Engineer: A proline on a loop, just past a lysine-rich stretch of helix, marks this site on an HMA domain-containing protein from an unclassified Spiroplasma. The binder is a nanobody, numbered sequentially rather than by an antibody scheme.

The target sequence is MTLVKIHVPELICSSCSMAIEKRLKKIPNIEFQIGIVTRTVKITYDETLVTKEVIFQQIKKAGYDFDEIATEQL

The starting nanobody is QVQLQESGGGLVQPGGSLRLSCAASGSIDSEDVLGWYRQAPGKQREPVAISFDDDDLTYAEPVKGRFTISRDNAQNKVYLQMNSLKPEDTAVYYCWLYQKRDEANSWGQGTQVTVSS

How do they meet?

Analyst: The nanobody's V33, W96 and Y98 gather around that proline, target P28. Its CDR2 lies against the target's helices, with D56 reaching a basic patch. All the structures and binding effects here are predicted by a model, with none measured in a laboratory.

Engineer: The first design is Y98W/K100R, in CDR3. Y98 rests on target P28, and K100 only grazes target K25 and K26. What happens?

Analyst: Predicted affinity rises, so this becomes the reference, the design that further changes build on. W98 still covers P28, though binder V33 slips off it. R100 lies against target K26 and hydrogen-bonds to its backbone. Either the broader ring or arginine's hydrogen bonding could be responsible.

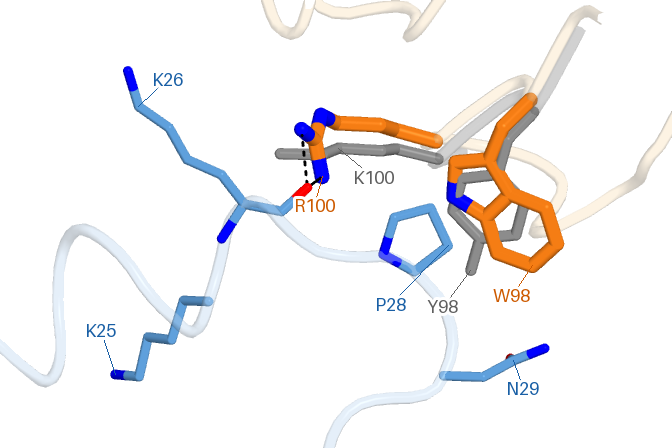
Y98W/K100R beside target K25, K26, P28 and N29, with old side chains gray, new ones orange and target residues blue. In every panel, a dashed line is a polar contact in that particular model; the description keeps to bonds found in a majority of the models.

Engineer: What about V33W/D56Y? V33, in CDR1, now just brushes target K26 and P28. D56 forms salt bridges with target R23, K26 and K61 and a hydrogen bond to Q58.

Analyst: Computed binding goes down sharply, and the nanobody has no reliable placement. Large rings in place of small side chains may crowd the interface, but I cannot separate their effects.

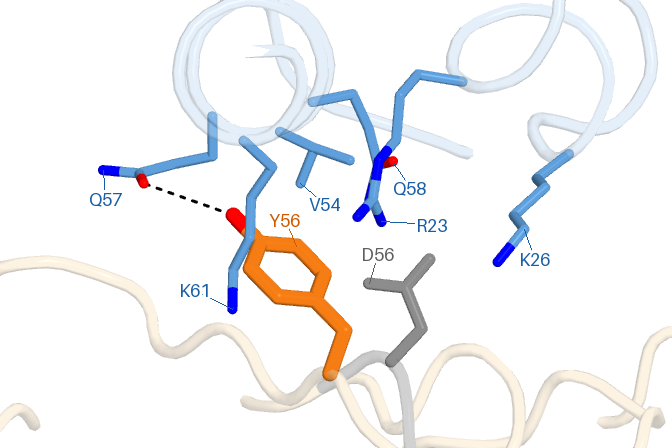
D56Y with target R23, K26, Q58 and K61.

Engineer: And W98L/R100D? W98 covers target P28, while R100 holds the backbone of target K26.

Analyst: Predicted binding is greatly reduced, with no trustworthy complex to inspect. Leucine offers the proline less surface, and aspartate cannot donate a hydrogen bond as arginine does. Either might matter.

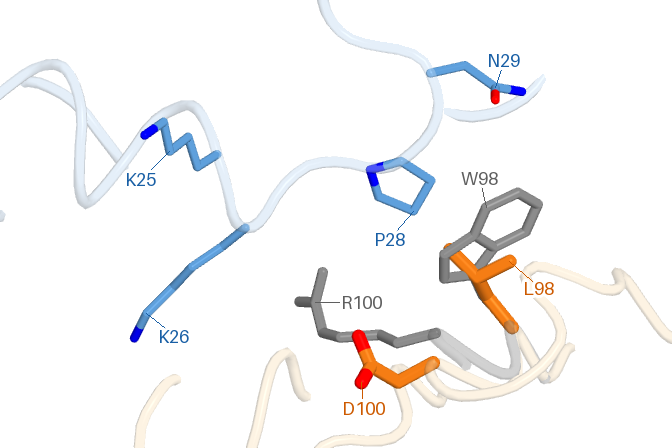
W98L/R100D laid onto the reference pose, near target K25, K26, P28 and N29.

Engineer: In CDR2, take D56G/T58I. D56 faces the basic patch, and T58 touches target V54 and Q57 and hydrogen-bonds to K61.

Analyst: Predicted affinity falls a long way, and the pose is uncertain. Glycine may loosen the loop, while isoleucine lacks threonine's hydroxyl, but neither change is isolated.

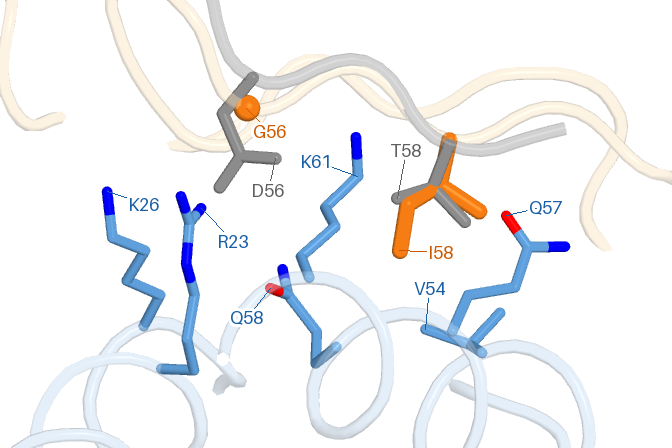
D56G/T58I among target R23, K26, V54, Q57 and K61.

Engineer: What does T58F do alone, replacing that same threonine against target V54, Q57 and K61?

Analyst: Computed binding goes up, making this the reference. F58 gives up the K61 hydrogen bond but spreads across target E53, V54 and Q57, so a broad ring probably suits this helix face. Elsewhere, binder V33 regains target P28 and binder W98 reaches target N29, while binder Y37 and F52 lose their packing on target L49 and V54, respectively.

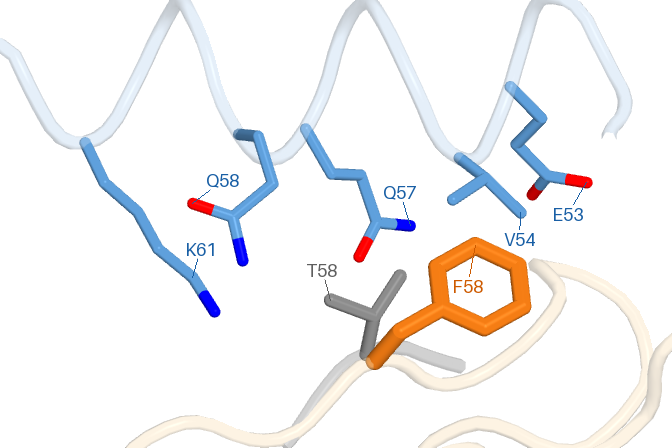
T58F against target E53, V54, Q57 and K61.

Engineer: Next is F58K/Y59F. F58 lies along that helix, and Y59 bonds through its backbone to target Q57.

Analyst: There is a large fall in predicted affinity, and no dependable pose. Phenylalanine at 59 could keep a backbone bond, so I suspect the flexible, charged lysine replacing the ring at 58.

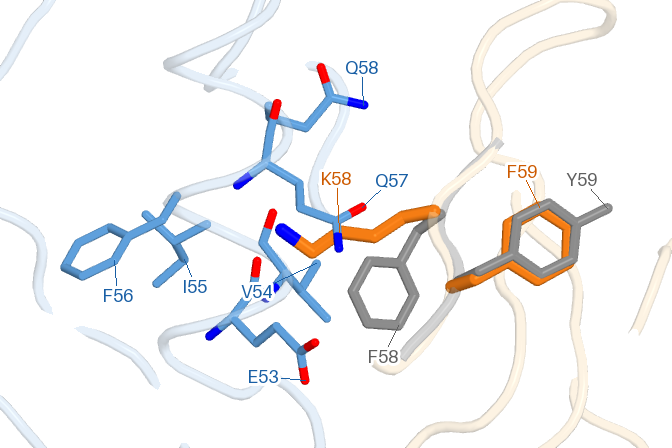
F58K/Y59F overlaid on the reference pose, with target E53, V54 and Q57.

Engineer: How about D56S? The aspartate pairs with target R23, K26 and K61, leans on K26 and hydrogen-bonds to Q58.

Analyst: Predicted binding is essentially unchanged, and the reference keeps D56. S56 just hydrogen-bonds to target K26. Binder Y37 and F52 recover their lost packing, and binder D53 settles against K26. The salt bridges may be worth less than they appear, or those gains may compensate. Lost charge alone therefore seems unlikely to explain the designs containing D56Y and D56G.

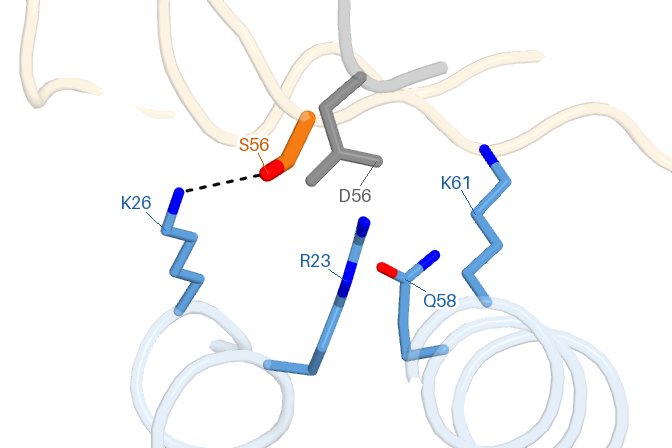
D56S facing target R23, K26, Q58 and K61.

Engineer: Then F58S/R100Y, changing the ring on target E53, V54 and Q57 and the arginine on target K26?

Analyst: Computed binding drops steeply, leaving no clear arrangement of the chains. Serine is probably too small to cover the helix, though losing the arginine may contribute.

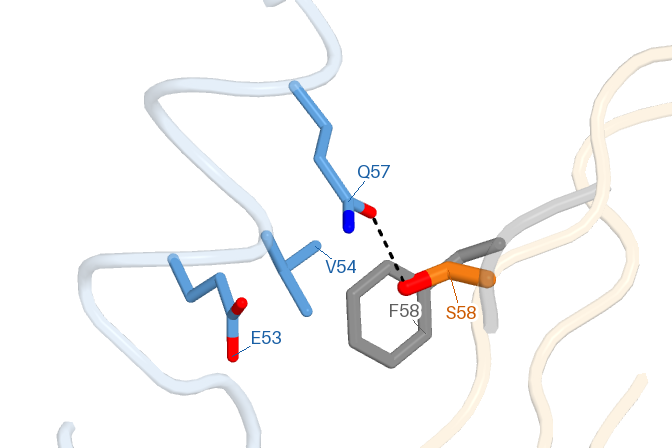
F58S beside target E53, V54 and Q57.

Engineer: Consider F52Y/L57T, both in CDR2. F52 sits against target K26, I27 and Q58, and the backbone of L57 bonds to target K61.

Analyst: Predicted binding is improved, and both changes enter the reference. Y52 and T57 keep the same partners. Binder R100 gains a bond to the backbone of target K25 and stops packing against K26. Added hydroxyls may suit these polar surroundings, but the contacts give no clear explanation.

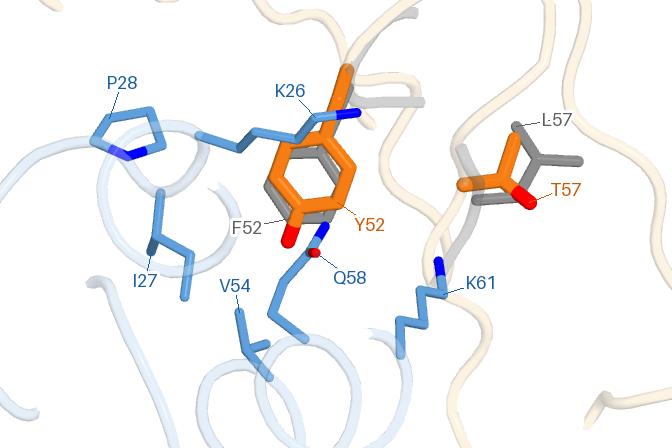
F52Y/L57T with target K26, I27, Q58 and K61.

Engineer: What of Y52T/F58I? Y52 touches target K26, I27 and Q58, and F58 touches target E53, V54 and Q57.

Analyst: Predicted affinity falls heavily, and no convincing pose emerges. Short, branched side chains probably cannot fill the space of these rings, though the share of each is unknown.

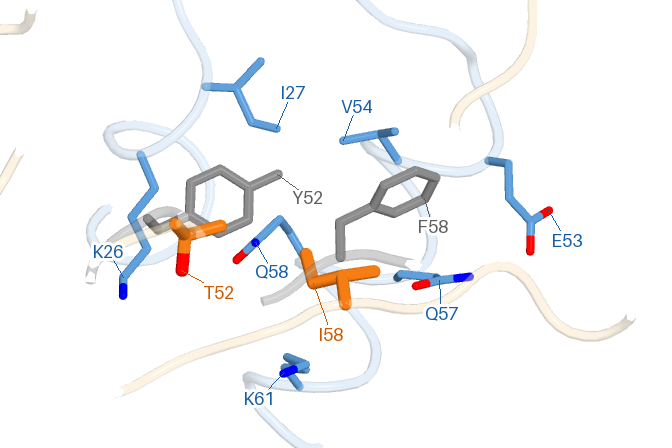
Y52T/F58I near target K26, I27, E53, V54, Q57 and Q58.

Engineer: L34V/A104T changes CDR1 and CDR3, at residues with no steady target contact. How does it fare?

Analyst: Computed binding goes up, and this is now the reference. Neither new residue makes a steady contact either. Binder W98 loses target N29, and binder R100 loses its bond to the target K26 backbone. The contacts do not explain the gain; an indirect effect on loop shape is possible.

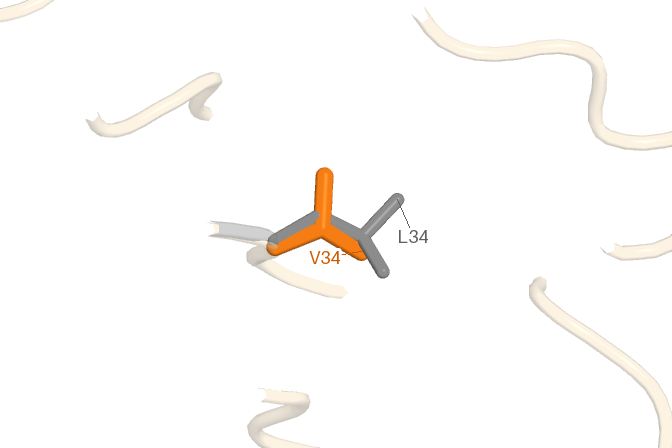
L34V, with no target residue close enough to draw.

Engineer: And W96M, in CDR3, where the tryptophan rests on target P28?

Analyst: Predicted binding is reduced. M96 has no lasting contact with the target, and binder N105 loses a hydrogen bond it makes to target N29 in the reference. Binder Y37, W98 and R100 regain earlier contacts, apparently without making up the loss. A flat aromatic face likely fits the proline better than a flexible chain.

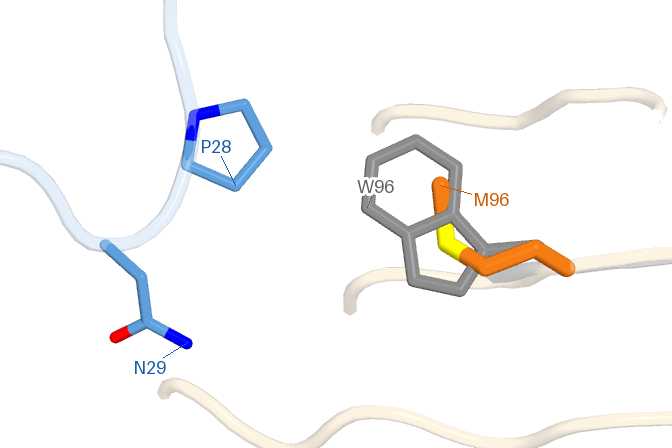
W96M next to target P28 and N29.

Engineer: What happens with Y59S? Y59 makes that backbone hydrogen bond to target Q57.

Analyst: Predicted affinity holds about level, so Y59 stays. Serine makes the same bond, suggesting that the ring adds little here.

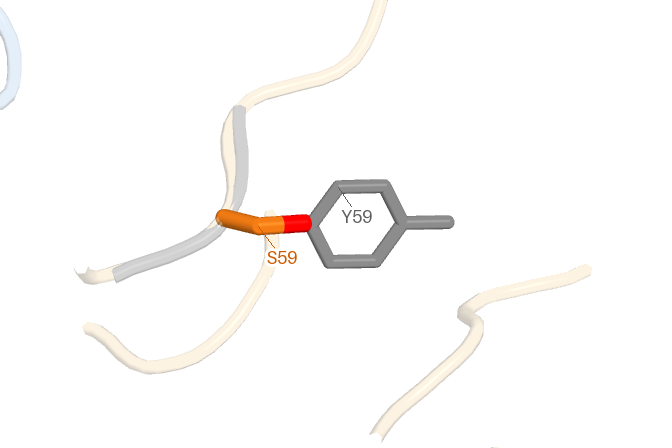
Y59S, with no target residue within drawing range.

Engineer: Now D53S/F58L. In CDR2, D53 only skims target K26, while F58 spans target E53, V54 and Q57.

Analyst: Computed binding goes far down. S53 still skims K26, and L58 keeps V54 and Q57 but misses E53. Binder D56 also loses its bond to target Q58. Reduced helix coverage is a plausible cause, although removing a negative charge near K26 could count too.

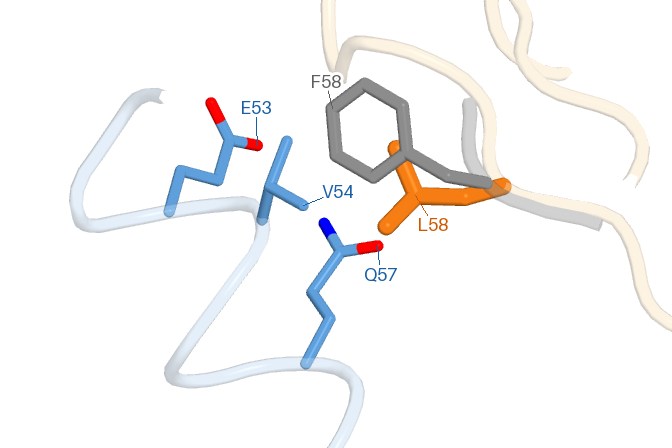
F58L against target E53, V54 and Q57.

Engineer: How does Y59R/W98L do, given Y59's backbone bond to target Q57 and W98's place on target P28?

Analyst: Predicted binding is much reduced. Both contacts survive, and binder Y37 and R100 recover earlier ones, but binder I50, Y52 and N105 lose target V54, Q58 and N29, respectively. Since position 59 tolerates serine, I suspect the smaller leucine shifts the fit. Arginine's charge remains another possibility.

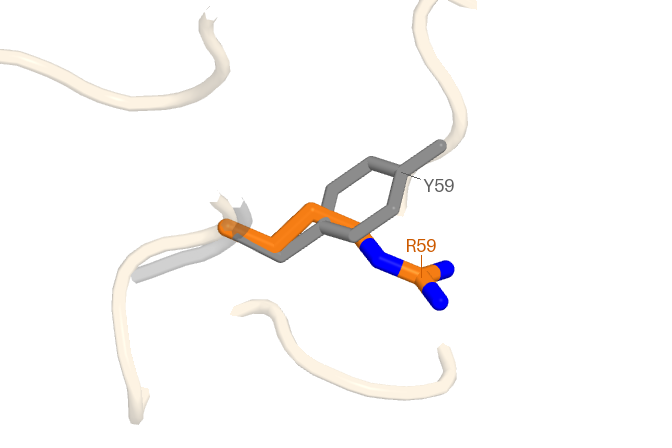
Y59R, with no target residue near enough to show.

Engineer: What about F58V by itself, at the ring covering target E53, V54 and Q57?

Analyst: Predicted affinity falls sharply, with no credible pose. This isolates position 58 and supports the idea that it needs breadth. Size may not be everything, since the similarly sized threonine allows a defined pose in the starting design, perhaps helped by its bond to target K61.

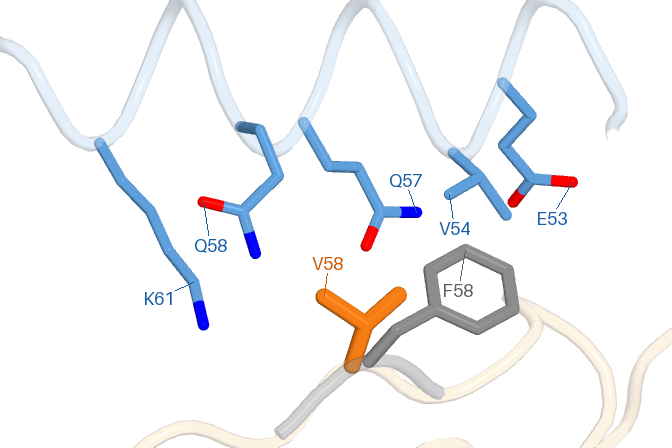
F58V with target E53, V54, Q57 and K61.

Engineer: And Y52S/Y59F? Y52 lies on target K26, I27 and Q58, and Y59 has its backbone bond to target Q57.

Analyst: A large drop in computed binding follows, and the nanobody's position is unresolved. Removing the ring at 52 is the likelier cause, since the contact at 59 uses only the backbone.

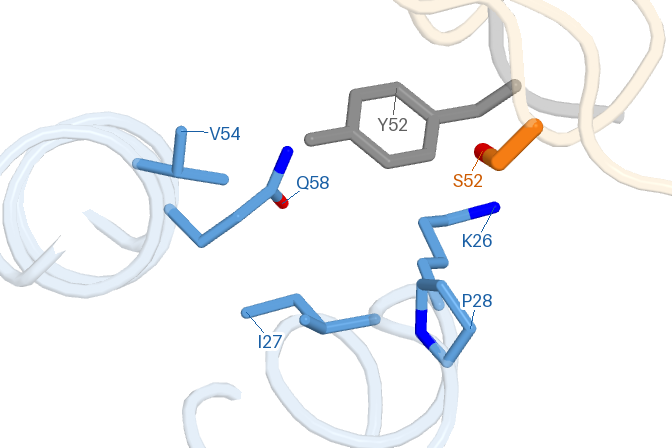
Y52S near target K26, I27 and Q58.

Engineer: Take Y52M/N105H. Y52 has those same partners, and N105, in CDR3, hydrogen-bonds to target N29.

Analyst: Predicted binding is strongly reduced. M52 keeps target K26 and I27 but loses Q58, and H105 trades the N29 bond for contact with target L49. Binder I50 leaves target V54, while binder Y37 and R100 regain earlier contacts. The missing ring, the missing hydrogen bond or both may be responsible.

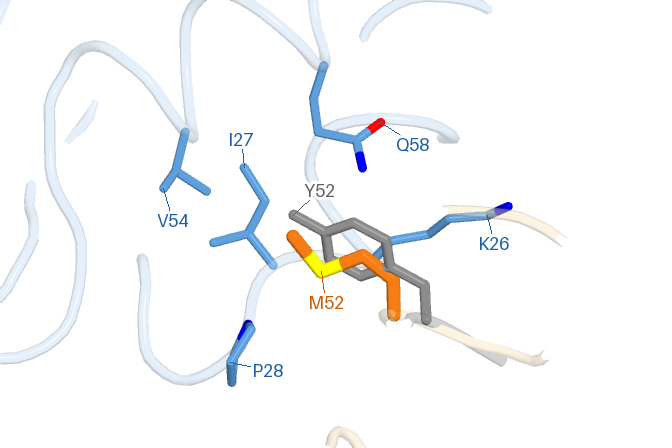
Y52M beside target K26, I27, V54 and Q58.

Engineer: Which design is best overall?

Analyst: The reference carrying L34V/F52Y/L57T/T58F/Y98W/K100R/A104T. Its predicted binding is greatly improved over the start, and its interface is modelled with confidence.

Its sequence is QVQLQESGGGLVQPGGSLRLSCAASGSIDSEDVVGWYRQAPGKQREPVAISYDDDDTFYAEPVKGRFTISRDNAQNKVYLQMNSLKPEDTAVYYCWLWQRRDETNSWGQGTQVTVSS

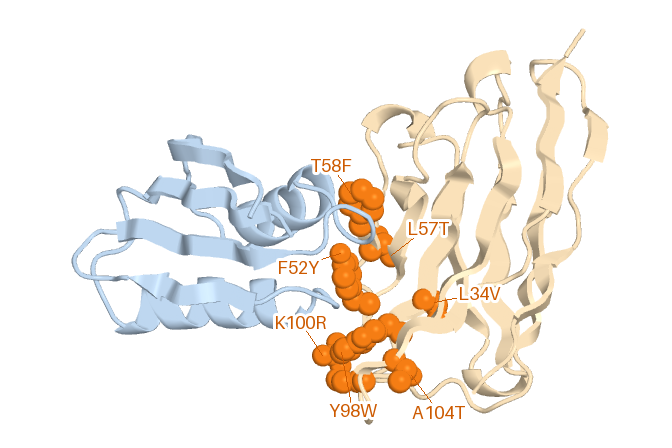
The whole final complex, with the target pale blue, the binder pale orange and side chains that differ from the start as orange spheres.

Engineer: So what does this target want from a binder?

Analyst: The predictions favor aromatic coverage. The clearest cases are binder F58 along target E53, V54 and Q57, and binder W96 on target P28. Paired changes also point to a ring at binder 52 against target K26, I27 and Q58, and to W98 on the proline with R100 nearby.

Around these, the favored design keeps framework contacts with target L49, T51 and V54, and a hydrogen bond from binder N105 to target N29. Binder 57 and 59 bond through their backbones, and serine is tolerated at 59, or at 56 despite the basic patch it faces.

The predictions argue against replacing F58 with a smaller or charged side chain, or W96 with methionine. Less certainly, they disfavor losing the rings at 52 and 98, or adding bulky rings at 33 and 56 together.